Student: A tryptophan lies on a strand in the site we are aiming at. What protein is it part of?

Tutor: The target is an SPP1 family predicted phage head-tail adaptor from Novosphingobium. All structures and effects here are computed rather than measured, each effect reflecting how a predicted interface is rated.

Student: The target sequence is: MAAAGKYDRRIQFERRVETRVGPHNRVTVTWEPVLPKAWAQVQDVLPSRGESVVEGMSLAKRPCRIRCRYREDVSGDMRIDYRGRKLRIVSGPVEVSRREELEMMAEEWSTEGAAP

The starting minibinder, of 94 residues, is: EEMTEEEFEDFFEDKFDELLEEARRKPPSEGMIEFYTSKLDQIYAELIDKMQKKKKLSPEFMRVLYRIYRYYREEFRRLLNRELEEEEEEEEEE

Predicted structure:
Amino acid sequence: MAAAGKYDRRIQFERRVETRVGPHNRVTVTWEPVLPKAWAQVQDVLPSRGESVVEGMSLAKRPCRIRCRYREDVSGDMRIDYRGRKLRIVSGPVEVSRREELEMMAEEWSTEGAAP
Amino acid sequence: EEMTEEEFEDFFEDKFDELLEEARRKPPSEGMIEFYTSKLDQIYAELIDKMQKKKKLSPEFMRVLYRIYRYYREEFRRLLNRELEEEEEEEEEE
Repeated sequence: MAAAGKYDRRIQFERRVETRVGPHNRVTVTWEPVLPKAWAQVQDVLPSRGESVVEGMSLAKRPCRIRCRYREDVSGDMRIDYRGRKLRIVSGPVEVSRREELEMMAEEWSTEGAAP
Repeated sequence: EEMTEEEFEDFFEDKFDELLEEARRKPPSEGMIEFYTSKLDQIYAELIDKMQKKKKLSPEFMRVLYRIYRYYREEFRRLLNRELEEEEEEEEEE
């Protein structure tokens, strides 16, 4: 019978928005959803000790590989909300197979540096 | 009254899931895919019509809604066509 697609998870891309408010032009940073949500494959790296050496990533931040269908409105400076976890994109997104798929690496977002 | 882009997506996803589940209970066929795709298209058209009757919608709002609709429509058809292709491959094993 028909198999479920490999993109069996839901993720929400978010873009950083800076707003100047009040006197003195203070900058407020918010994260807005980039609609629509995406169906994605989310492969956790932590169970594999061999994957512990991913350049620029930390195993303590639960790194994962994310694949989703190609779309033009996603970029590497975006954040991902996955089941309430905020993830930062560490590598990619890169196009795979001529406008078919995006692949990226992400890890848990550090609250210390979330809004520089 | 004023449906946001996120509320539109939530509503449309619910309809997507309903129609997909209904379609999957039936034997795969090109006719089945077109029938249910057309129902999805009708839901979009009717919702847009209802919102436009209440007030003027900005071009930006309409553009986002259309992108959401197209994204779900393409996924809907991809999943159902994949099921049809798999069924045809099983039968073609002559």

How do they meet?

Tutor: Binder helices 1 and 3 face that tryptophan, W39, and the target loop running from V34 to K37. The binder's F16, Y71, Y72 and E75 gather around W39, while its glutamates form salt bridges with the target's R10, K37 and R69. This design is our first template, the best so far, on which each variant is built.

Student: What does Y71Q/R82I do?

Tutor: Computed binding goes down sharply. In the template, Y71 on helix 3 lies against target P36, A38 and W39 and hydrogen bonds to the W39 backbone, whereas binder R82 only grazes the target's N-terminal stretch. The variant cannot be placed reliably. Losing the aromatic ring is the likelier cause, though the two changes are not separated.

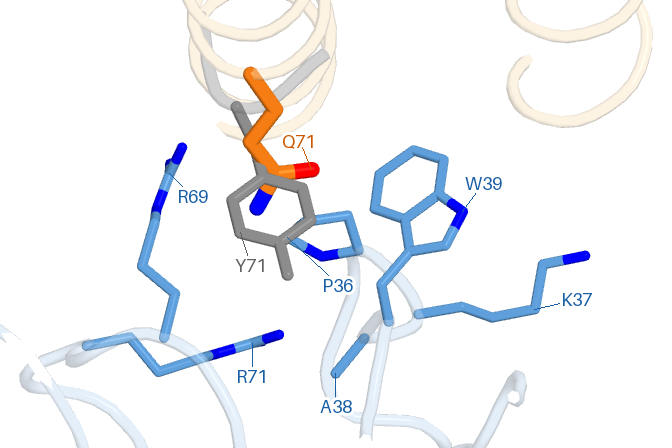
Y71Q is laid onto the template's pose, with the old side chain gray, the new one orange, and target residues including P36, A38 and W39 blue. These views use one predicted model apiece and draw its polar contacts as dashes; only those that persist from model to model count as bonds in the text.

Student: What about E9D/E83D?

Tutor: It is predicted to be neutral, so the template stays. On helix 1, the shorter D9 trades a salt bridge with target R10 for one with K37, keeping the P36 contact and the hydrogen bond to the K37 backbone. One basic partner may substitute for the other. Binder position 83 makes no lasting contact with either acid.

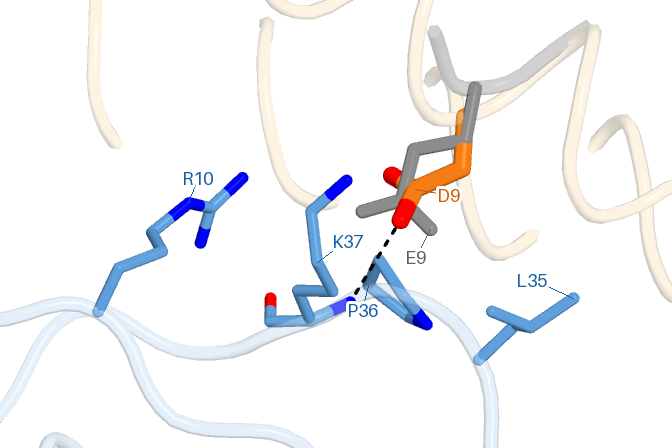
E9D is shown with target R10, L35, P36 and K37.

Student: And Y71M/E83I?

Tutor: Predicted binding is much weaker, again with no dependable pose. Since position 83 is outside the template's interface, suspicion falls on Y71M. Methionine is hydrophobic, but it has neither tyrosine's flat ring nor its hydroxyl, so hydrophobicity alone seems insufficient there.

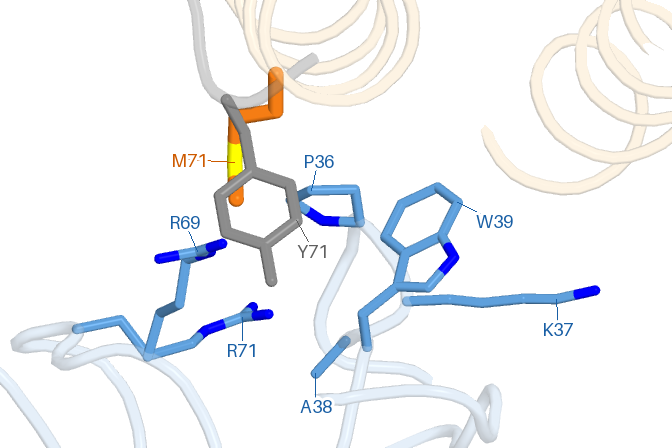
Y71M appears beside target P36, A38 and W39.

Student: How does E6I/L79F fare?

Tutor: Computed binding goes up, and this becomes the template. On helix 1, I6 touches target P33 and L35 as the glutamate does, but offers these nonpolar residues a nonpolar partner. On helix 3, L79 has no consistent contact, while the larger F79 reaches target A4 and W39. Either change or both could be responsible.

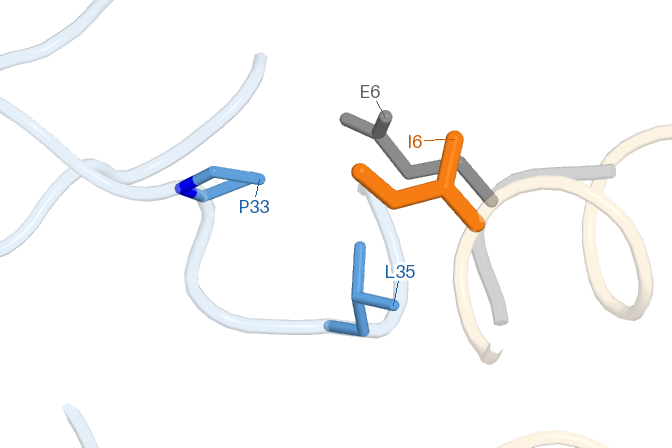
E6I is shown against target P33 and L35.

Student: What happens with E75L/R82A?

Tutor: The pair is predicted to be strongly deleterious. The template's E75 rests on target W39 and forms a salt bridge with R69, while binder R82 only brushes target G5. Leucine cannot make that bridge, and its branched shape may fit poorly, but without a trustworthy pose for the variant the cause stays open.

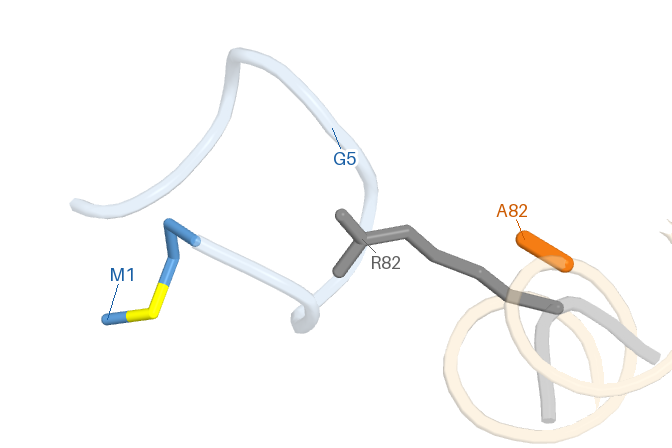
R82A is drawn with target M1 and G5.

Student: And E1S/R78Y?

Tutor: Predicted binding is stronger, and both changes enter the template. Binder R78 on helix 3 puts a positive charge beside target R69. Y78 removes that likely repulsion and lies against target A4, Y7 and R69. Binder position 1 has no regular contact before or after, so the tyrosine is the more plausible contributor. Elsewhere, binder I6 loses touch with target P33.

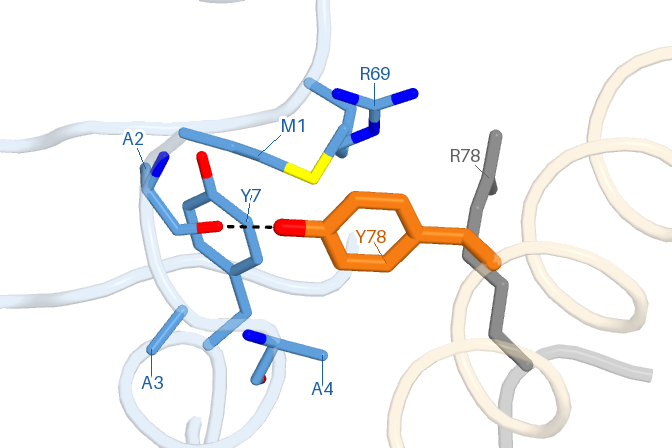
R78Y is shown among target A4, Y7 and R69.

Student: What does I6T/F79Y give?

Tutor: Computed binding goes down. The smaller, more polar T6 only skims target L35, which I6 packs against. Binder Y79 contacts target A3 and A4 but lacks the W39 contact of F79. Both changes add a hydroxyl and give up nonpolar packing, so either could account for the loss.

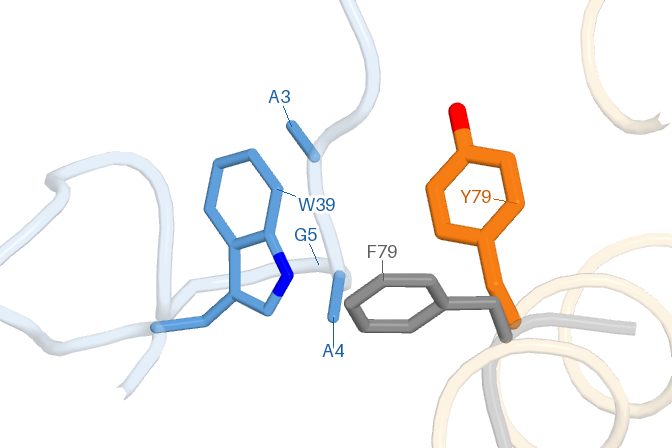
F79Y appears with target A3, A4, G5 and W39.

Student: How about E5R/R67E?

Tutor: Predicted binding is far weaker, and no reliable pose emerges. In the template, E5 just grazes target L35 and R67 lies on target P36. In the starting design R67 also pairs with target D73, so a glutamate there might be repelled. Still, two charges are reversed together, and neither can take sole blame.

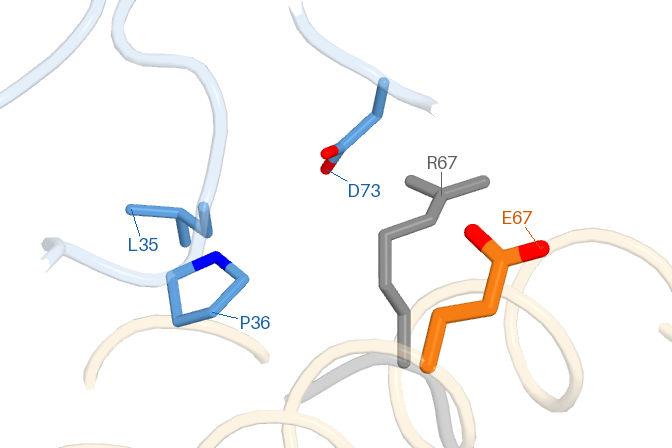
R67E is laid onto the template's pose near target L35, P36 and D73.

Student: What of E9D/R82E?

Tutor: Computed binding is essentially unchanged. D9 gains a salt bridge with target K37 but loses the hydrogen bond to its backbone, and E82 gives up a faint touch on target A4. Elsewhere, helix 1 gains contacts, including binder D10 with target K37, while helix 3 sheds some packing. These shifts may cancel.

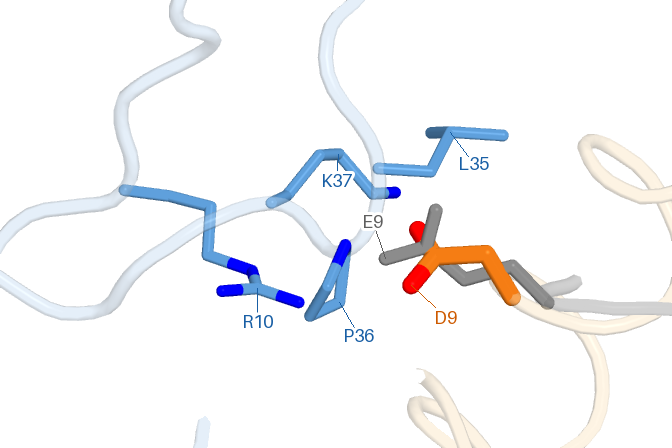
E9D is drawn beside target R10, L35, P36 and K37.

Student: And R82W/E85Y?

Tutor: That variant is predicted to be neutral and is not carried forward. W82 settles against target A4 and G5, where arginine hardly makes contact, and binder position 85 stays clear of the target. Added contact with this N-terminal stretch does not necessarily bring a gain.

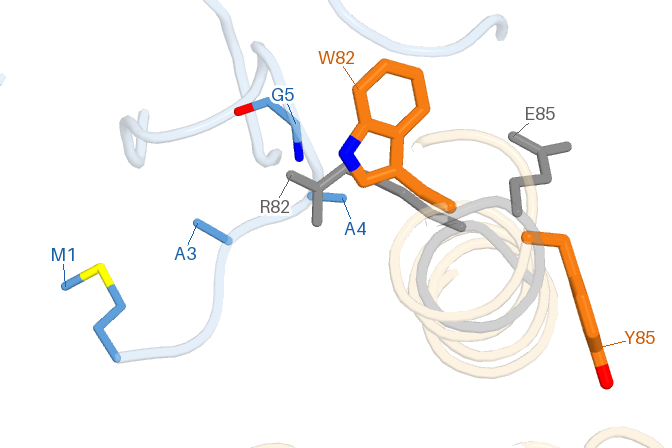
R82W and E85Y are shown with target M1, A3, A4 and G5.

Student: What does I6L/F16Q do?

Tutor: Computed binding goes down a long way. L6 still packs against target L35, but Q16 loses the contact that F16 makes from helix 1 to target W39. Binder Y71 also loses its packing and hydrogen bond with W39, although binder E75 picks up a bond to that backbone. This suggests F16 helps hold the aromatic cluster together, though I6L may contribute to the loss.

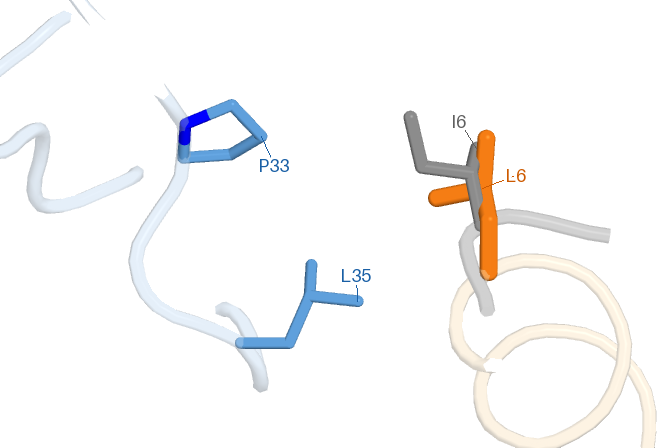
I6L appears next to target P33 and L35.

Student: How does V64W/Y78F come out?

Tutor: It is predicted to be highly deleterious. F78 keeps target R69 but loses A4 and Y7, while binder position 64 has no stable contact with either side chain. Binder I6 also leaves target L35, and Y71 loses target A38 and its bond to the W39 backbone. The bulky tryptophan might shift the binder indirectly, but its effect is not separated from that of the missing hydroxyl.

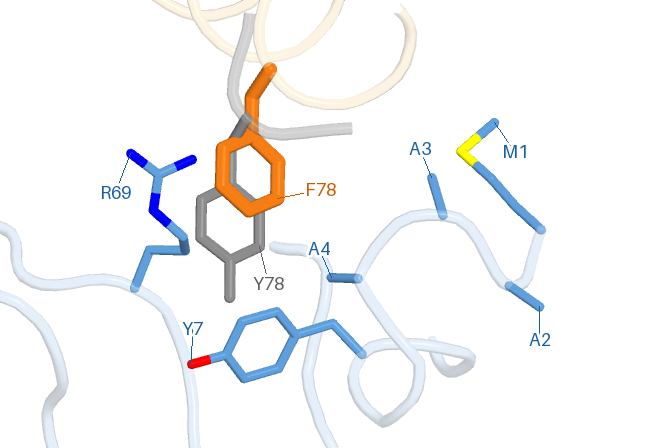
Y78F is shown near target A4, Y7 and R69.

Student: What about Y71W/R82K?

Tutor: Predicted binding is weaker. W71 keeps target P36 and A38 and reaches the target's R69 and R71, but it leaves W39 and hydrogen bonds to the K37 backbone instead. Binder K82 loses only a marginal contact. A larger ring apparently preserves docking without reproducing tyrosine's fit.

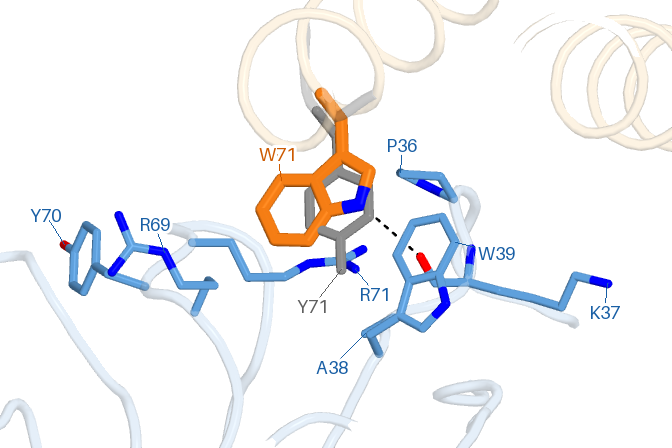
Y71W is drawn among target P36, K37, A38, W39, R69 and R71.

Student: And I6K/Y78F?

Tutor: Computed binding goes down. The charged K6 scarcely reaches target L35, and F78 holds target Y7 and R69 but loses A4. Both variants containing Y78F fall behind, which hints that the hydroxyl is useful, yet each has a second change that could explain it.

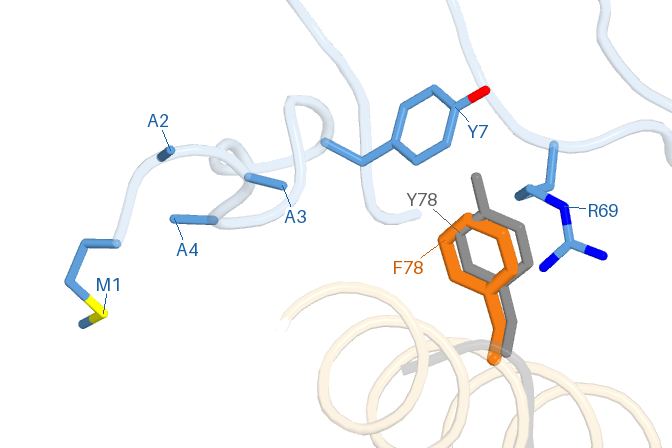
Y78F appears alongside target A4, Y7 and R69.

Student: What happens with R67K/E75M?

Tutor: The pair is predicted to be beneficial and becomes the template. K67 keeps the contact with target P36 and adds a hydrogen bond to the L35 backbone and a salt bridge with D73, interactions that R67 makes in the starting design but lacks in the preceding template. M75 lies against target W39 and R69 without the glutamate's salt bridge, so that bridge is dispensable here. Flexible, unbranched methionine may fit where leucine does not, though neither is tested alone.

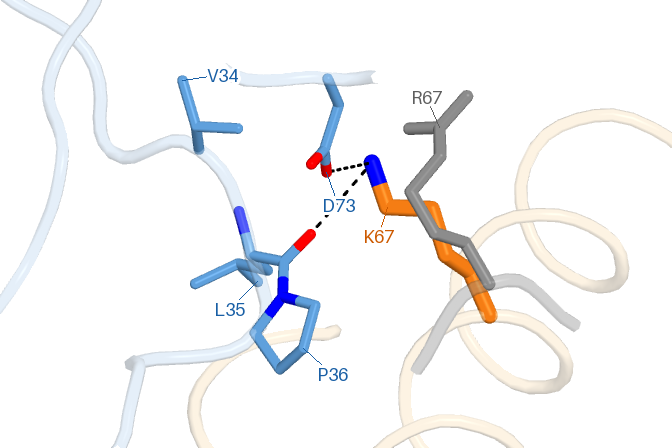
R67K is shown with target V34, L35, P36 and D73.

Student: What does E9D/N81K give?

Tutor: Predicted binding stays about level, and the template stands. D9 again forms a salt bridge with target K37, as does binder D10, while binder K67 loses its contact with target P36. Binder position 81 remains off the interface. Either acid seems acceptable at position 9.

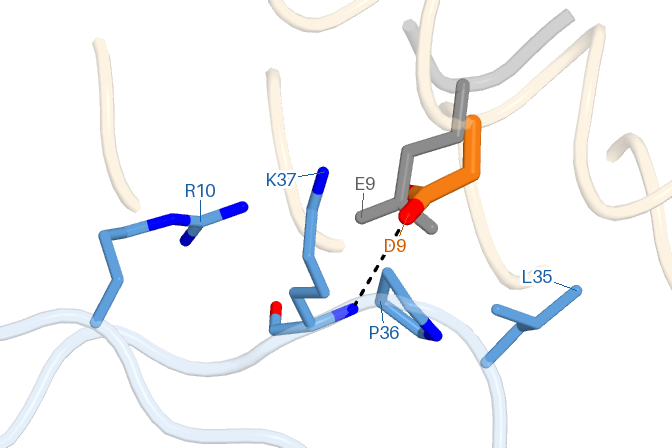
E9D appears among target R10, L35, P36 and K37.

Student: Which design is best overall?

Tutor: It carries E1S/E6I/R67K/E75M/R78Y/L79F. Its predicted binding is much stronger than at the start, and its interface is modelled with confidence.

Its sequence is: SEMTEIEFEDFFEDKFDELLEEARRKPPSEGMIEFYTSKLDQIYAELIDKMQKKKKLSPEFMRVLYKIYRYYREMFRYFLNRELEEEEEEEEEE

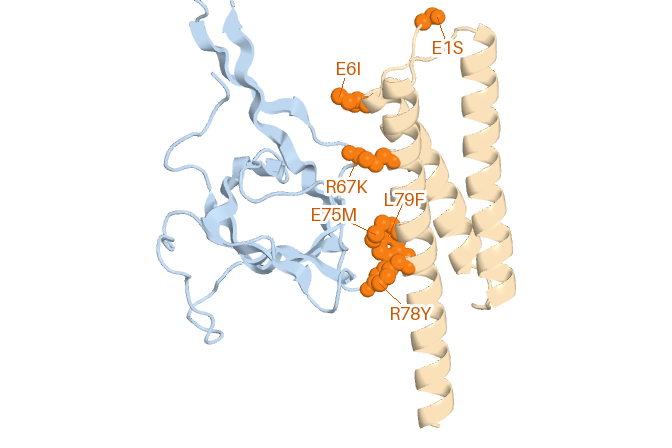
The whole final complex shows the target in pale blue and the binder in pale orange, with side chains that differ from the start as orange spheres.

Student: So what does this target want from a binder?

Tutor: The predictions favor aromatic and nonpolar side chains around target W39, supplied by binder F16, Y71, Y72, M75 and F79. Tyrosine looks best at 71, where it combines packing with a hydrogen bond to the target backbone. They also favor binder Y78 against target Y7 and R69, and nonpolar I6 and I68 over target L35, although the roles of I68 and Y72 rest on contacts alone.

Around that core, the favored design has an acid at position 9 near target K37, E13 pairing with target R10 and K37, and K67 pairing with target D73. Binder positions 81 to 85 show little promise in the changes tried.

Because the changes come in pairs, the warnings are inferences. The predictions argue against removing the rings at binder 16 and 71, polar side chains at 6, an acid at 67, leucine at 75, tryptophan at 64, and a positive charge beside target R69.